# Side-chain requirements of a minibinder against the toxin RelE

Target sequence: MHMKRLFWIGSSREDLKEFPDEVRNEMGHGLYLAQMGERHNHAKTLSGLGSAKIIEIRENDRSGTYRVVYSVEMEEFIFVLHAFQKKSKSGISTPKQDVNLIKRRLKEAESLYKELTRENNNEKKDQI

Starting binder sequence: MDKELKKIAKKLEEGKSKNEIVGDGYNYIKKKTKDPKKREKLLDEFNEYHREVAKKIKKKYGKDKYEEATKTIGNVMMLLYWKLEDNQ

The two are predicted to dock like this:
């Protein structure tokens, strides 16, 4: 059984590293499950981005609510798009700035996906 | 089949710390090869050995211990991946 490959877009890796230890551990668990074709109990499909492939893991902590957003491409790749703390000041939805960043990084992920699939046409990673 | 990675993954069953397993995996893979493609294959094998150990934990100790094991495996594999990328 093969893990899906995981790629970090923009500063998402560094941002996740700065989460509180317990939150970071749960996000790591969730991303590991995603690589195995599963979903963390706190994962949900993120609506309003025009794709059912965008998934958000939410974790609460004493310091706030944390989120990691990733995309799944062709059941082979996980692209981590954004890791952030949501301030609860403006309601329950994802802040507009974070939505815009996710959309921009999704475009970056799509470009990387095209590069990866072009390079892999003759050398598949047969790990599924 | 990599016997050393399998031995290291068994430390999960022995109650060894996450950091020890990451360190052992890192030191072994670093010494074994510098080729990123070969490291990727070793990481896939290491993950499979951890899954085998987690299945044994589930059978022996039940669902709660299995969930703890899968959390530990996720953190081990992610930290190891980061460590290898940072120290290419």
């Amino acid at each position: 059984m093969h893990m899906k490959r995981l790629f970090w877009i923009g500063s998402s890796r560094e941002d996740l590293k700065e989460f509180p230890d317990e939150v970071r551990n749960e996000m790591g668990h969730g991303l590991y499950l995603a690589q195995m074709g599963e979903r963390h109990n706190h994962a949900k499909t993120l609506s309003g981005l025009g794709s059912a492939k965008i998934i958000e893991i939410r974790e609460n902590d004493r310091s706030g609510t944390y989120r990691v957003v990733y995309s799944v491409e062709m059941e082979e790749f996980i692209f981590v798009l954004h890791a952030f703390q949501k301030k609860s000041k403006s309601g329950i939805s994802t802040p507009k700035q974070d939505v815009n960043l996710i959309k921009r990084r999704l475009k970056e992920a799509e470009s990387l996906y095209k590069e990866l699939t072009r390079e892999n046409n003759n050398e598949k990673k047969d790990q599924i | 089949m990599d016997k050393e990675l399998k031995k290291i993954a068994k430390k999960l069953e022995e109650g060894k710390s996450k950091n020890e397993i990451v360190g052992d995996g890192y030191n072994y893979i670093k010494k074994k090869t510098k080729d990123p493609k070969k490291r990727e294959k070793l990481l896939d094998e290491f993950n499979e050995y951890h899954r085998e150990v987690a299945k044994k934990i589930k059978k022996k100790y039940g669902k709660d211990k299995y969930e703890e094991a899968t959390k530990t495996i996720g953190n081990v594999m992610m930290l190891l991946y980061w460590k290898l990328e940072d120290n290419q």

The target is RelE, the toxin of a bacterial addiction module, and the binder is a helical miniprotein of 88 residues. The site combines a helical surface of the target, which includes R13, K17, E26, H29 and Y32, with its N-terminal loop and the adjoining strand that carries R5 and W8. In the starting model, binder helix 3 lies against the N-terminal segment and target Y32 and M36, while helix 4 runs from target Y32 toward R13 and K17.

Every structure and binding outcome described here is a computational prediction, not a measurement. Each step makes one mutation in the incumbent, the best design up to that point, and is judged against it.

## Step 1: K71->E

The mutation K71->E, in binder helix 4, is disfavored by the calculation. The original lysine packs against target E26 and H29 and forms a salt bridge with E26, whereas the glutamate variant cannot be placed on the target with confidence. Reversing the charge probably turns an attraction to E26 into a repulsion. The starting design remains the incumbent.

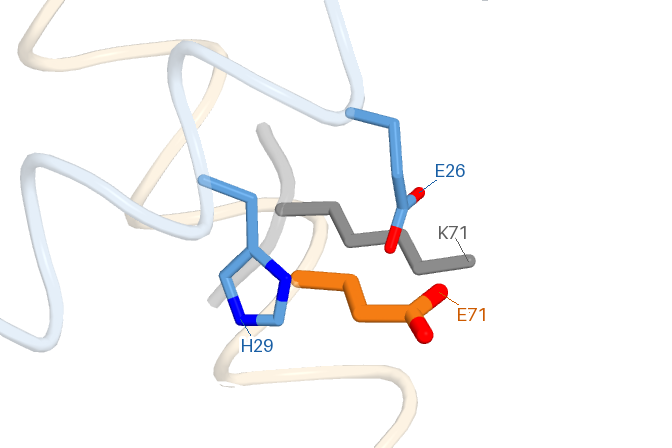
K71->E beside target E26 and H29, with the old side chain in gray, the new one in orange and the target's residues in blue. The close-ups each come from a single predicted structure, whose polar contacts are dashed; the description keeps to bonds found in a majority of the models.

## Step 2: N47->M

Predicted affinity decreases with N47->M, in helix 3. The asparagine rests against target M3 and Y32 and hydrogen bonds to Y32. Methionine might seem suited to such hydrophobic neighbors, but it is longer, lacks the amide, and leaves the binding mode uncertain. The position may prefer a compact polar side chain, and N47 is kept.

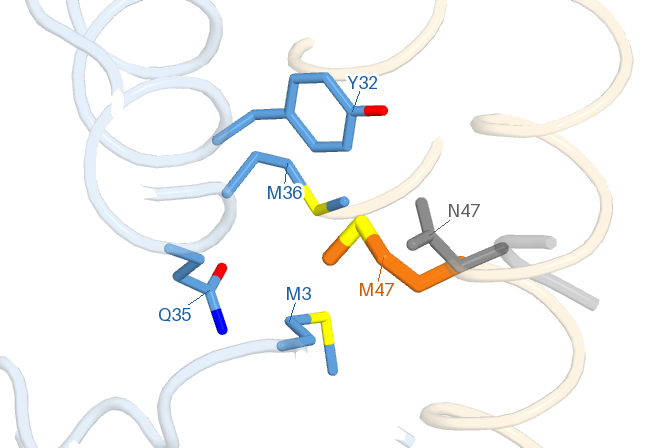
N47->M among target M3, Y32, Q35 and M36.

## Step 3: K71->L

The calculation disfavors K71->L. Leucine offers hydrocarbon in place of the lysine's contacts with target E26 and H29, but it cannot form the salt bridge, and no reliable complex emerges. Since leucine introduces no repulsive charge, the result suggests that losing the positive charge is costly in itself. The lysine stays.

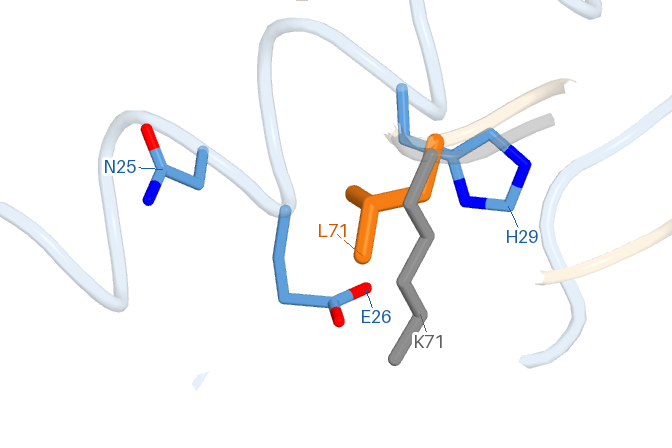
K71->L near target N25, E26 and H29.

## Step 4: K18->E

With K18->E, in helix 2, predicted affinity falls. The lysine only grazes target N25, yet the variant has no well-defined placement on the target. So marginal a contact does not explain the result, although a longer-range effect of the charge reversal is possible. The mutation is discarded.

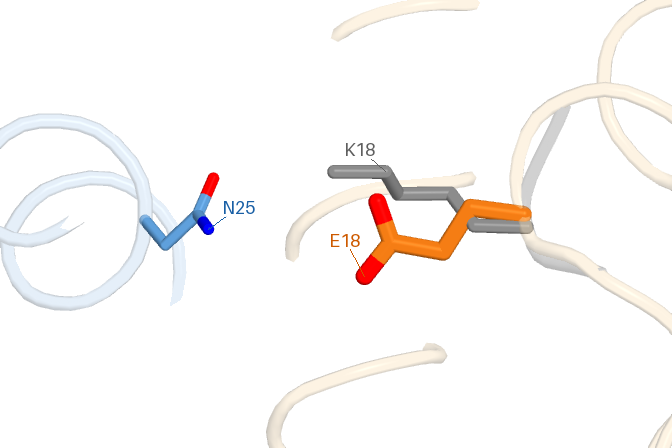
K18->E and target N25, with the variant superimposed on the earlier design's pose.

## Step 5: R51->Y

R51->Y, in helix 3, leaves predicted affinity essentially unchanged. The arginine lies against target M1 and M36, and the tyrosine lies against M3 and M36. Elsewhere, binder D44 gains a salt bridge with target R5, and binder T70 meets target Y32, with no net benefit. An aromatic ring and the long stem of arginine appear to serve about equally well beside these methionines. The incumbent retains R51.

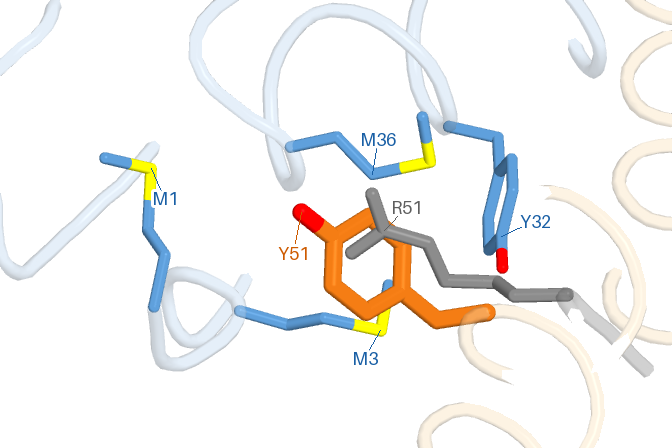
R51->Y with target M1, M3, Y32 and M36.

## Step 6: Y81->E

Predicted affinity increases greatly with Y81->E, in helix 4. The tyrosine makes only glancing contact with target L6 and W8, and the glutamate has no persistent partner at all. The new contacts appear elsewhere: binder R51 hydrogen bonds to the backbone of target M1, binder T70 packs against target Y32, and binder M78 reaches target R24.

No direct interaction of E81 accounts for the gain. Removing a bulky ring may let the helix settle more closely, or the negative charge may complement the basic residues on this side of the target, but the step does not separate these possibilities. The variant becomes the incumbent.

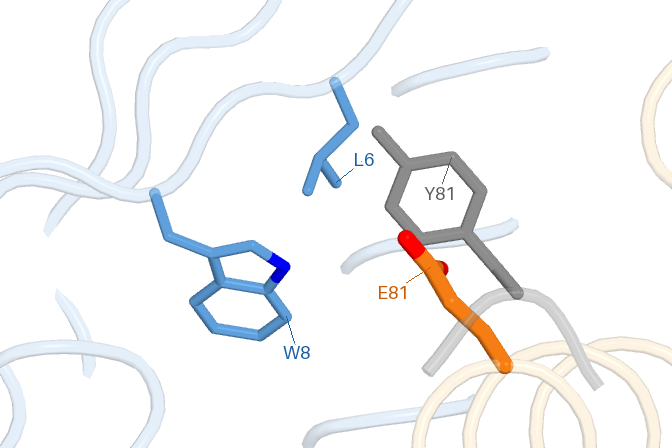
Y81->E beside target L6 and W8.

## Step 7: W82->R

W82->R is strongly disfavored by the calculation. This helix 4 tryptophan packs against target W8, L16 and the side chains of R13, K17 and R24, and with arginine in its place the model no longer settles on a credible complex. The broad indole ring suits a patch made of hydrophobic groups and the aliphatic stems of basic residues. Arginine probably covers that patch poorly while bringing positive charge into positive surroundings. W82 is retained.

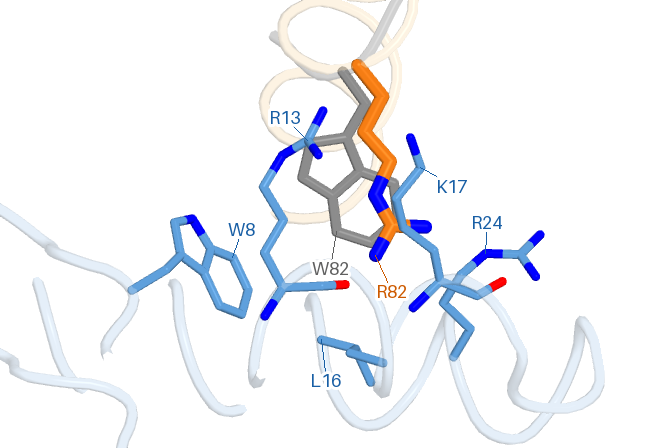
W82->R among target W8, R13, L16, K17 and R24, with the variant superimposed on the earlier design's pose.

## Step 8: M78->F

M78->F, also in helix 4, lowers predicted affinity. The methionine touches target R24 and G28; the phenylalanine keeps G28 but exchanges R24 for W8, and the binder shifts on the target. Binder N47 regains its hydrogen bond to target Y32 and binder E40 packs against target R5, while binder R51 loses target M1 and binder Y66 loses a hydrogen bond to target E38. A rigid ring seems to force an adjustment that flexible methionine avoids, and M78 stays.

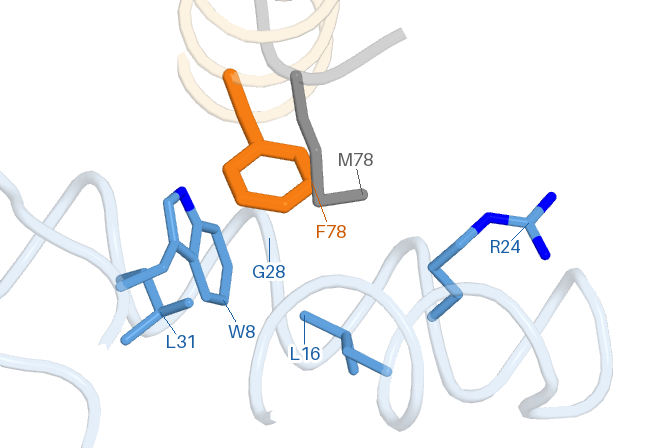
M78->F with target W8, L16, R24, G28 and L31.

## Step 9: G74->Q

A large decrease in predicted affinity follows G74->Q. The glycine, in helix 4, lightly touches target G28 and Y32, and the glutamine variant yields no dependable binding mode. Glycines on facing helices allow the backbones to approach closely, so the sparse contacts here may reflect a lack of room for a side chain. The mutation is rejected.

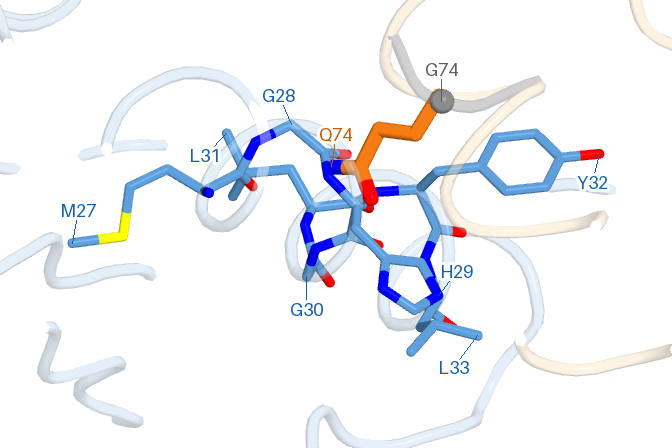
G74->Q against target residues M27 through L33, with the variant superimposed on the earlier design's pose.

## Step 10: G74->Y

The calculation strongly disfavors G74->Y. A tyrosine could in principle stack with target Y32, but the glycine's light contact with G28 and Y32 again gives way to an uncertain complex. That a flexible amide and an aromatic ring fare alike points to bulk as the likely cause. The incumbent keeps G74.

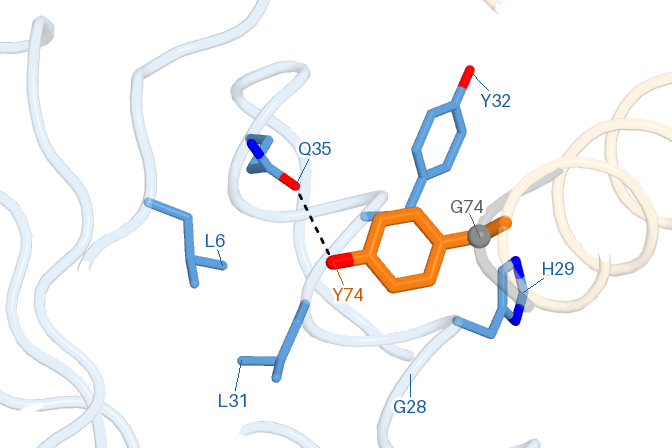
G74->Y near target L6, G28, H29, L31, Y32 and Q35.

## Step 11: N47->F

Predicted affinity drops sharply with N47->F. In the current incumbent the asparagine only brushes target M3, Y32 and Q35, whereas phenylalanine packs against M3, Y32 and M36. Binder R51 moves from target M1 to M36 and the backbone of binder W82 gains a hydrogen bond to target R13, but binder Y66 and M78 lose their contacts with target E38 and R24, respectively.

Better local packing therefore does not guarantee a better design. Taken with the methionine variant, this suggests that a larger hydrophobic group at position 47 disturbs the fit of the wider interface. N47 stays.

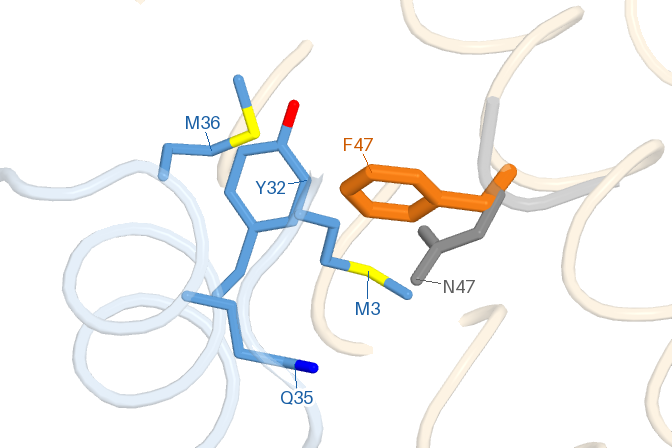
N47->F among target M3, Y32, Q35 and M36.

## Step 12: E67->P

E67->P, in helix 4, is favored by the calculation. The glutamate lies at the fringe of the site, just touching target H29 and N41, and the proline keeps only a faint contact with H29. Binder K18 now hydrogen bonds to target N25, and binder N47 packs against and hydrogen bonds to target Y32, although binder M78 loses target R24.

The benefit appears to be indirect. Proline restricts the backbone and may adjust how the helix is presented, though removal of the negative charge could also contribute. The mutation joins Y81->E in the new incumbent.

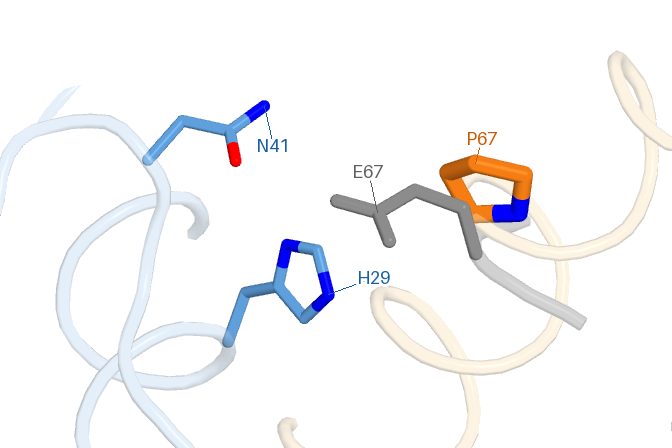
E67->P beside target H29 and N41.

## Step 13: K71->Y

Predicted affinity decreases with K71->Y. In this incumbent the lysine forms salt bridges with both E22 and E26 of the target and packs along N25, E26 and H29. Tyrosine preserves that packing and makes a backbone hydrogen bond with H29, but the salt bridges disappear, as does the hydrogen bond between the backbone of binder W82 and target R13. Covering the same surface apparently cannot replace the charge, and K71 is kept.

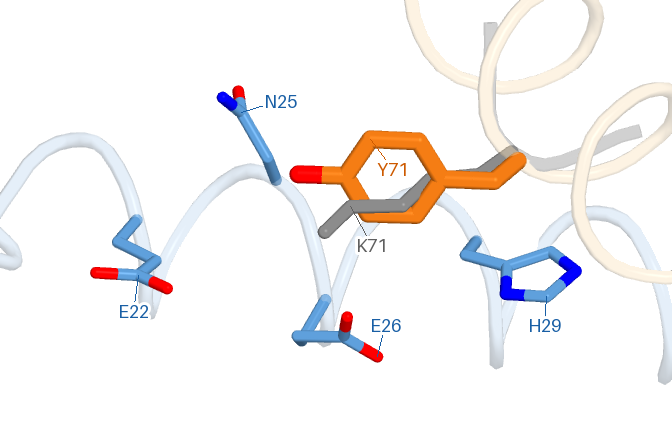
K71->Y with target E22, N25, E26 and H29.

## Step 14: K71->I

K71->I is heavily disfavored by the calculation. Of the lysine's partners, the short, branched isoleucine retains only target H29. Further along the helix, binder W82 loses its packing against target L16 and R24 and its backbone hydrogen bond to R13. New contacts of binder K37 with target E123 and binder D44 with target H2 do not compensate. Losing both charge and reach plausibly loosens the seating of helix 4, and the incumbent stands.

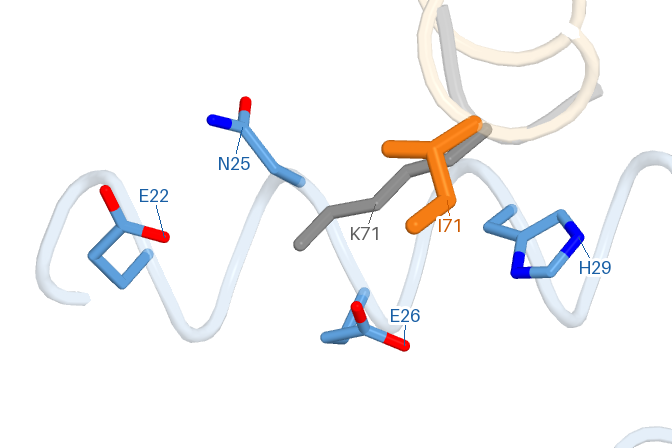
K71->I with target E22, N25, E26 and H29.

## Step 15: E40->Y

Predicted affinity increases with E40->Y, in helix 3. The glutamate packs against target R5 and forms a salt bridge with it. Tyrosine gives up the ion pair but keeps the packing and adds a hydrogen bond to the backbone of target M3. Binder D44 also gains a hydrogen bond to that backbone, and binder M77 packs against M3.

An aromatic ring can lie along an arginine while its hydroxyl reaches a main-chain partner. This combination seems to secure the target's N-terminal segment better than the salt bridge does, and the mutation is carried forward.

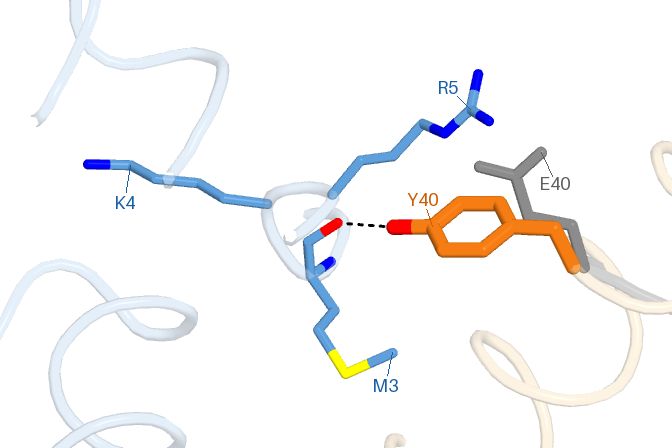
E40->Y beside target M3, K4 and R5.

## Step 16: E81->P

The calculation disfavors E81->P. The glutamate now just grazes target L6, and the proline has no lasting contact, so direct interactions explain little. Proline removes the negative charge and may distort the helix immediately before binder W82. Simply lacking the original tyrosine ring is evidently not enough to match glutamate, which remains in the incumbent.

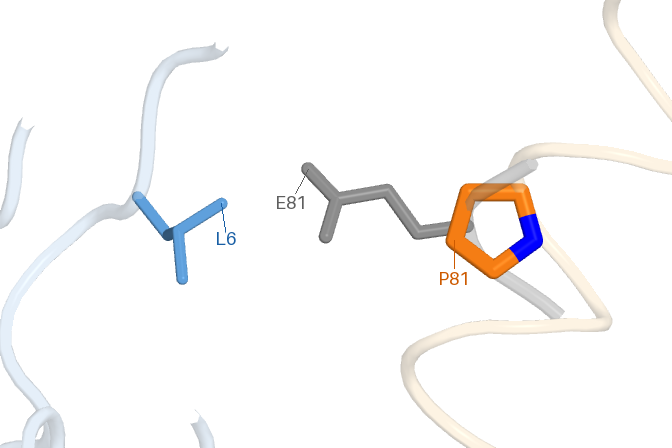
E81->P near target L6.

## Step 17: K71->Q

K71->Q brings a large decrease in predicted affinity. Glutamine hydrogen bonds to target E26, and it packs against H29 and makes a backbone hydrogen bond with it. The lysine's salt bridges with E22 and E26 are lost, along with its packing on N25 and E26. A neutral hydrogen bond appears to be a poor substitute at this acidic patch, consistent with every other replacement tried here. K71 is retained.

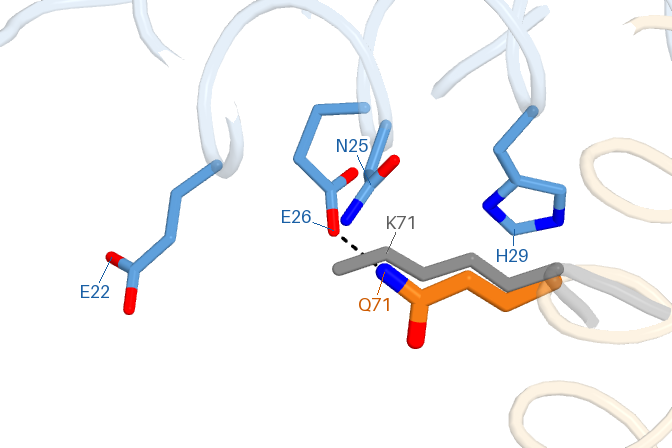
K71->Q with target E22, N25, E26 and H29.

## Step 18: T70->E

With T70->E, in helix 4, predicted affinity is about the same. The threonine hydrogen bonds to target H29, and the glutamate keeps that bond while adding packing against H29, Y32 and L33. However, it places its charge near target E38, and the backbone hydrogen bond from binder W82 to target R13 is lost. These effects may roughly cancel, and the incumbent keeps T70.

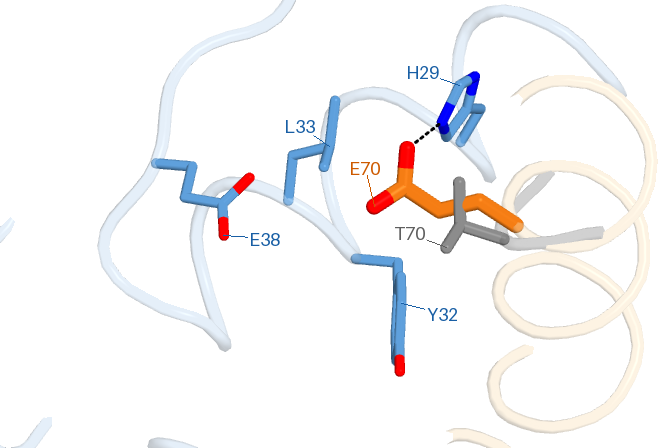
T70->E among target H29, Y32, L33 and E38.

## The resulting design

The best design carries E40->Y/E67->P/Y81->E. Its interface is modelled with confidence, and its predicted affinity is far higher than that of the starting design.

Final binder sequence: MDKELKKIAKKLEEGKSKNEIVGDGYNYIKKKTKDPKKRYKLLDEFNEYHREVAKKIKKKYGKDKYPEATKTIGNVMMLLEWKLEDNQ

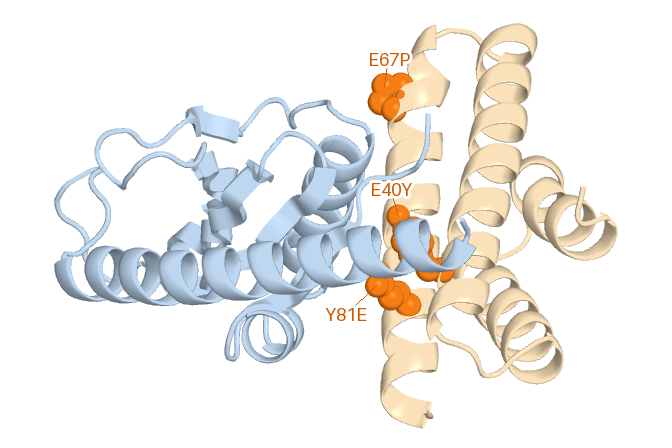
The final complex, with the target in pale blue, the binder in pale orange and the side chains changed by E40->Y/E67->P/Y81->E as orange spheres.

## What the predictions favor at this site

Binder helix 4 carries much of the interface. The predictions favor a long, positively charged side chain at position 71, facing target E22 and E26, and a tryptophan at 82 to cover the patch around target W8, L16 and R24. Between them, they favor glycine at 74 and flexible methionine at 78, both opposite target G28. Binder E85 and D86 pair with target R13, and D86 also with K17, although neither position was varied.

On helix 3, the calculation prefers tyrosine at 40, which works alongside binder D44 to engage the backbone of target M3, and a compact asparagine at 47 beside target Y32. Position 51 accepts arginine or tyrosine, just as position 70 on helix 4 accepts threonine or glutamate. At the margins, proline at 67 and glutamate at 81 are favored despite making little direct contact.

The changes to avoid, according to these predictions, are neutral or acidic residues at 71, arginine at 82, added bulk at 74, larger hydrophobic groups at 47 and 78, proline at 81 and charge reversal at 18. Extra local packing is not rewarded when it comes at the expense of charge pairing or the close fit of the helices.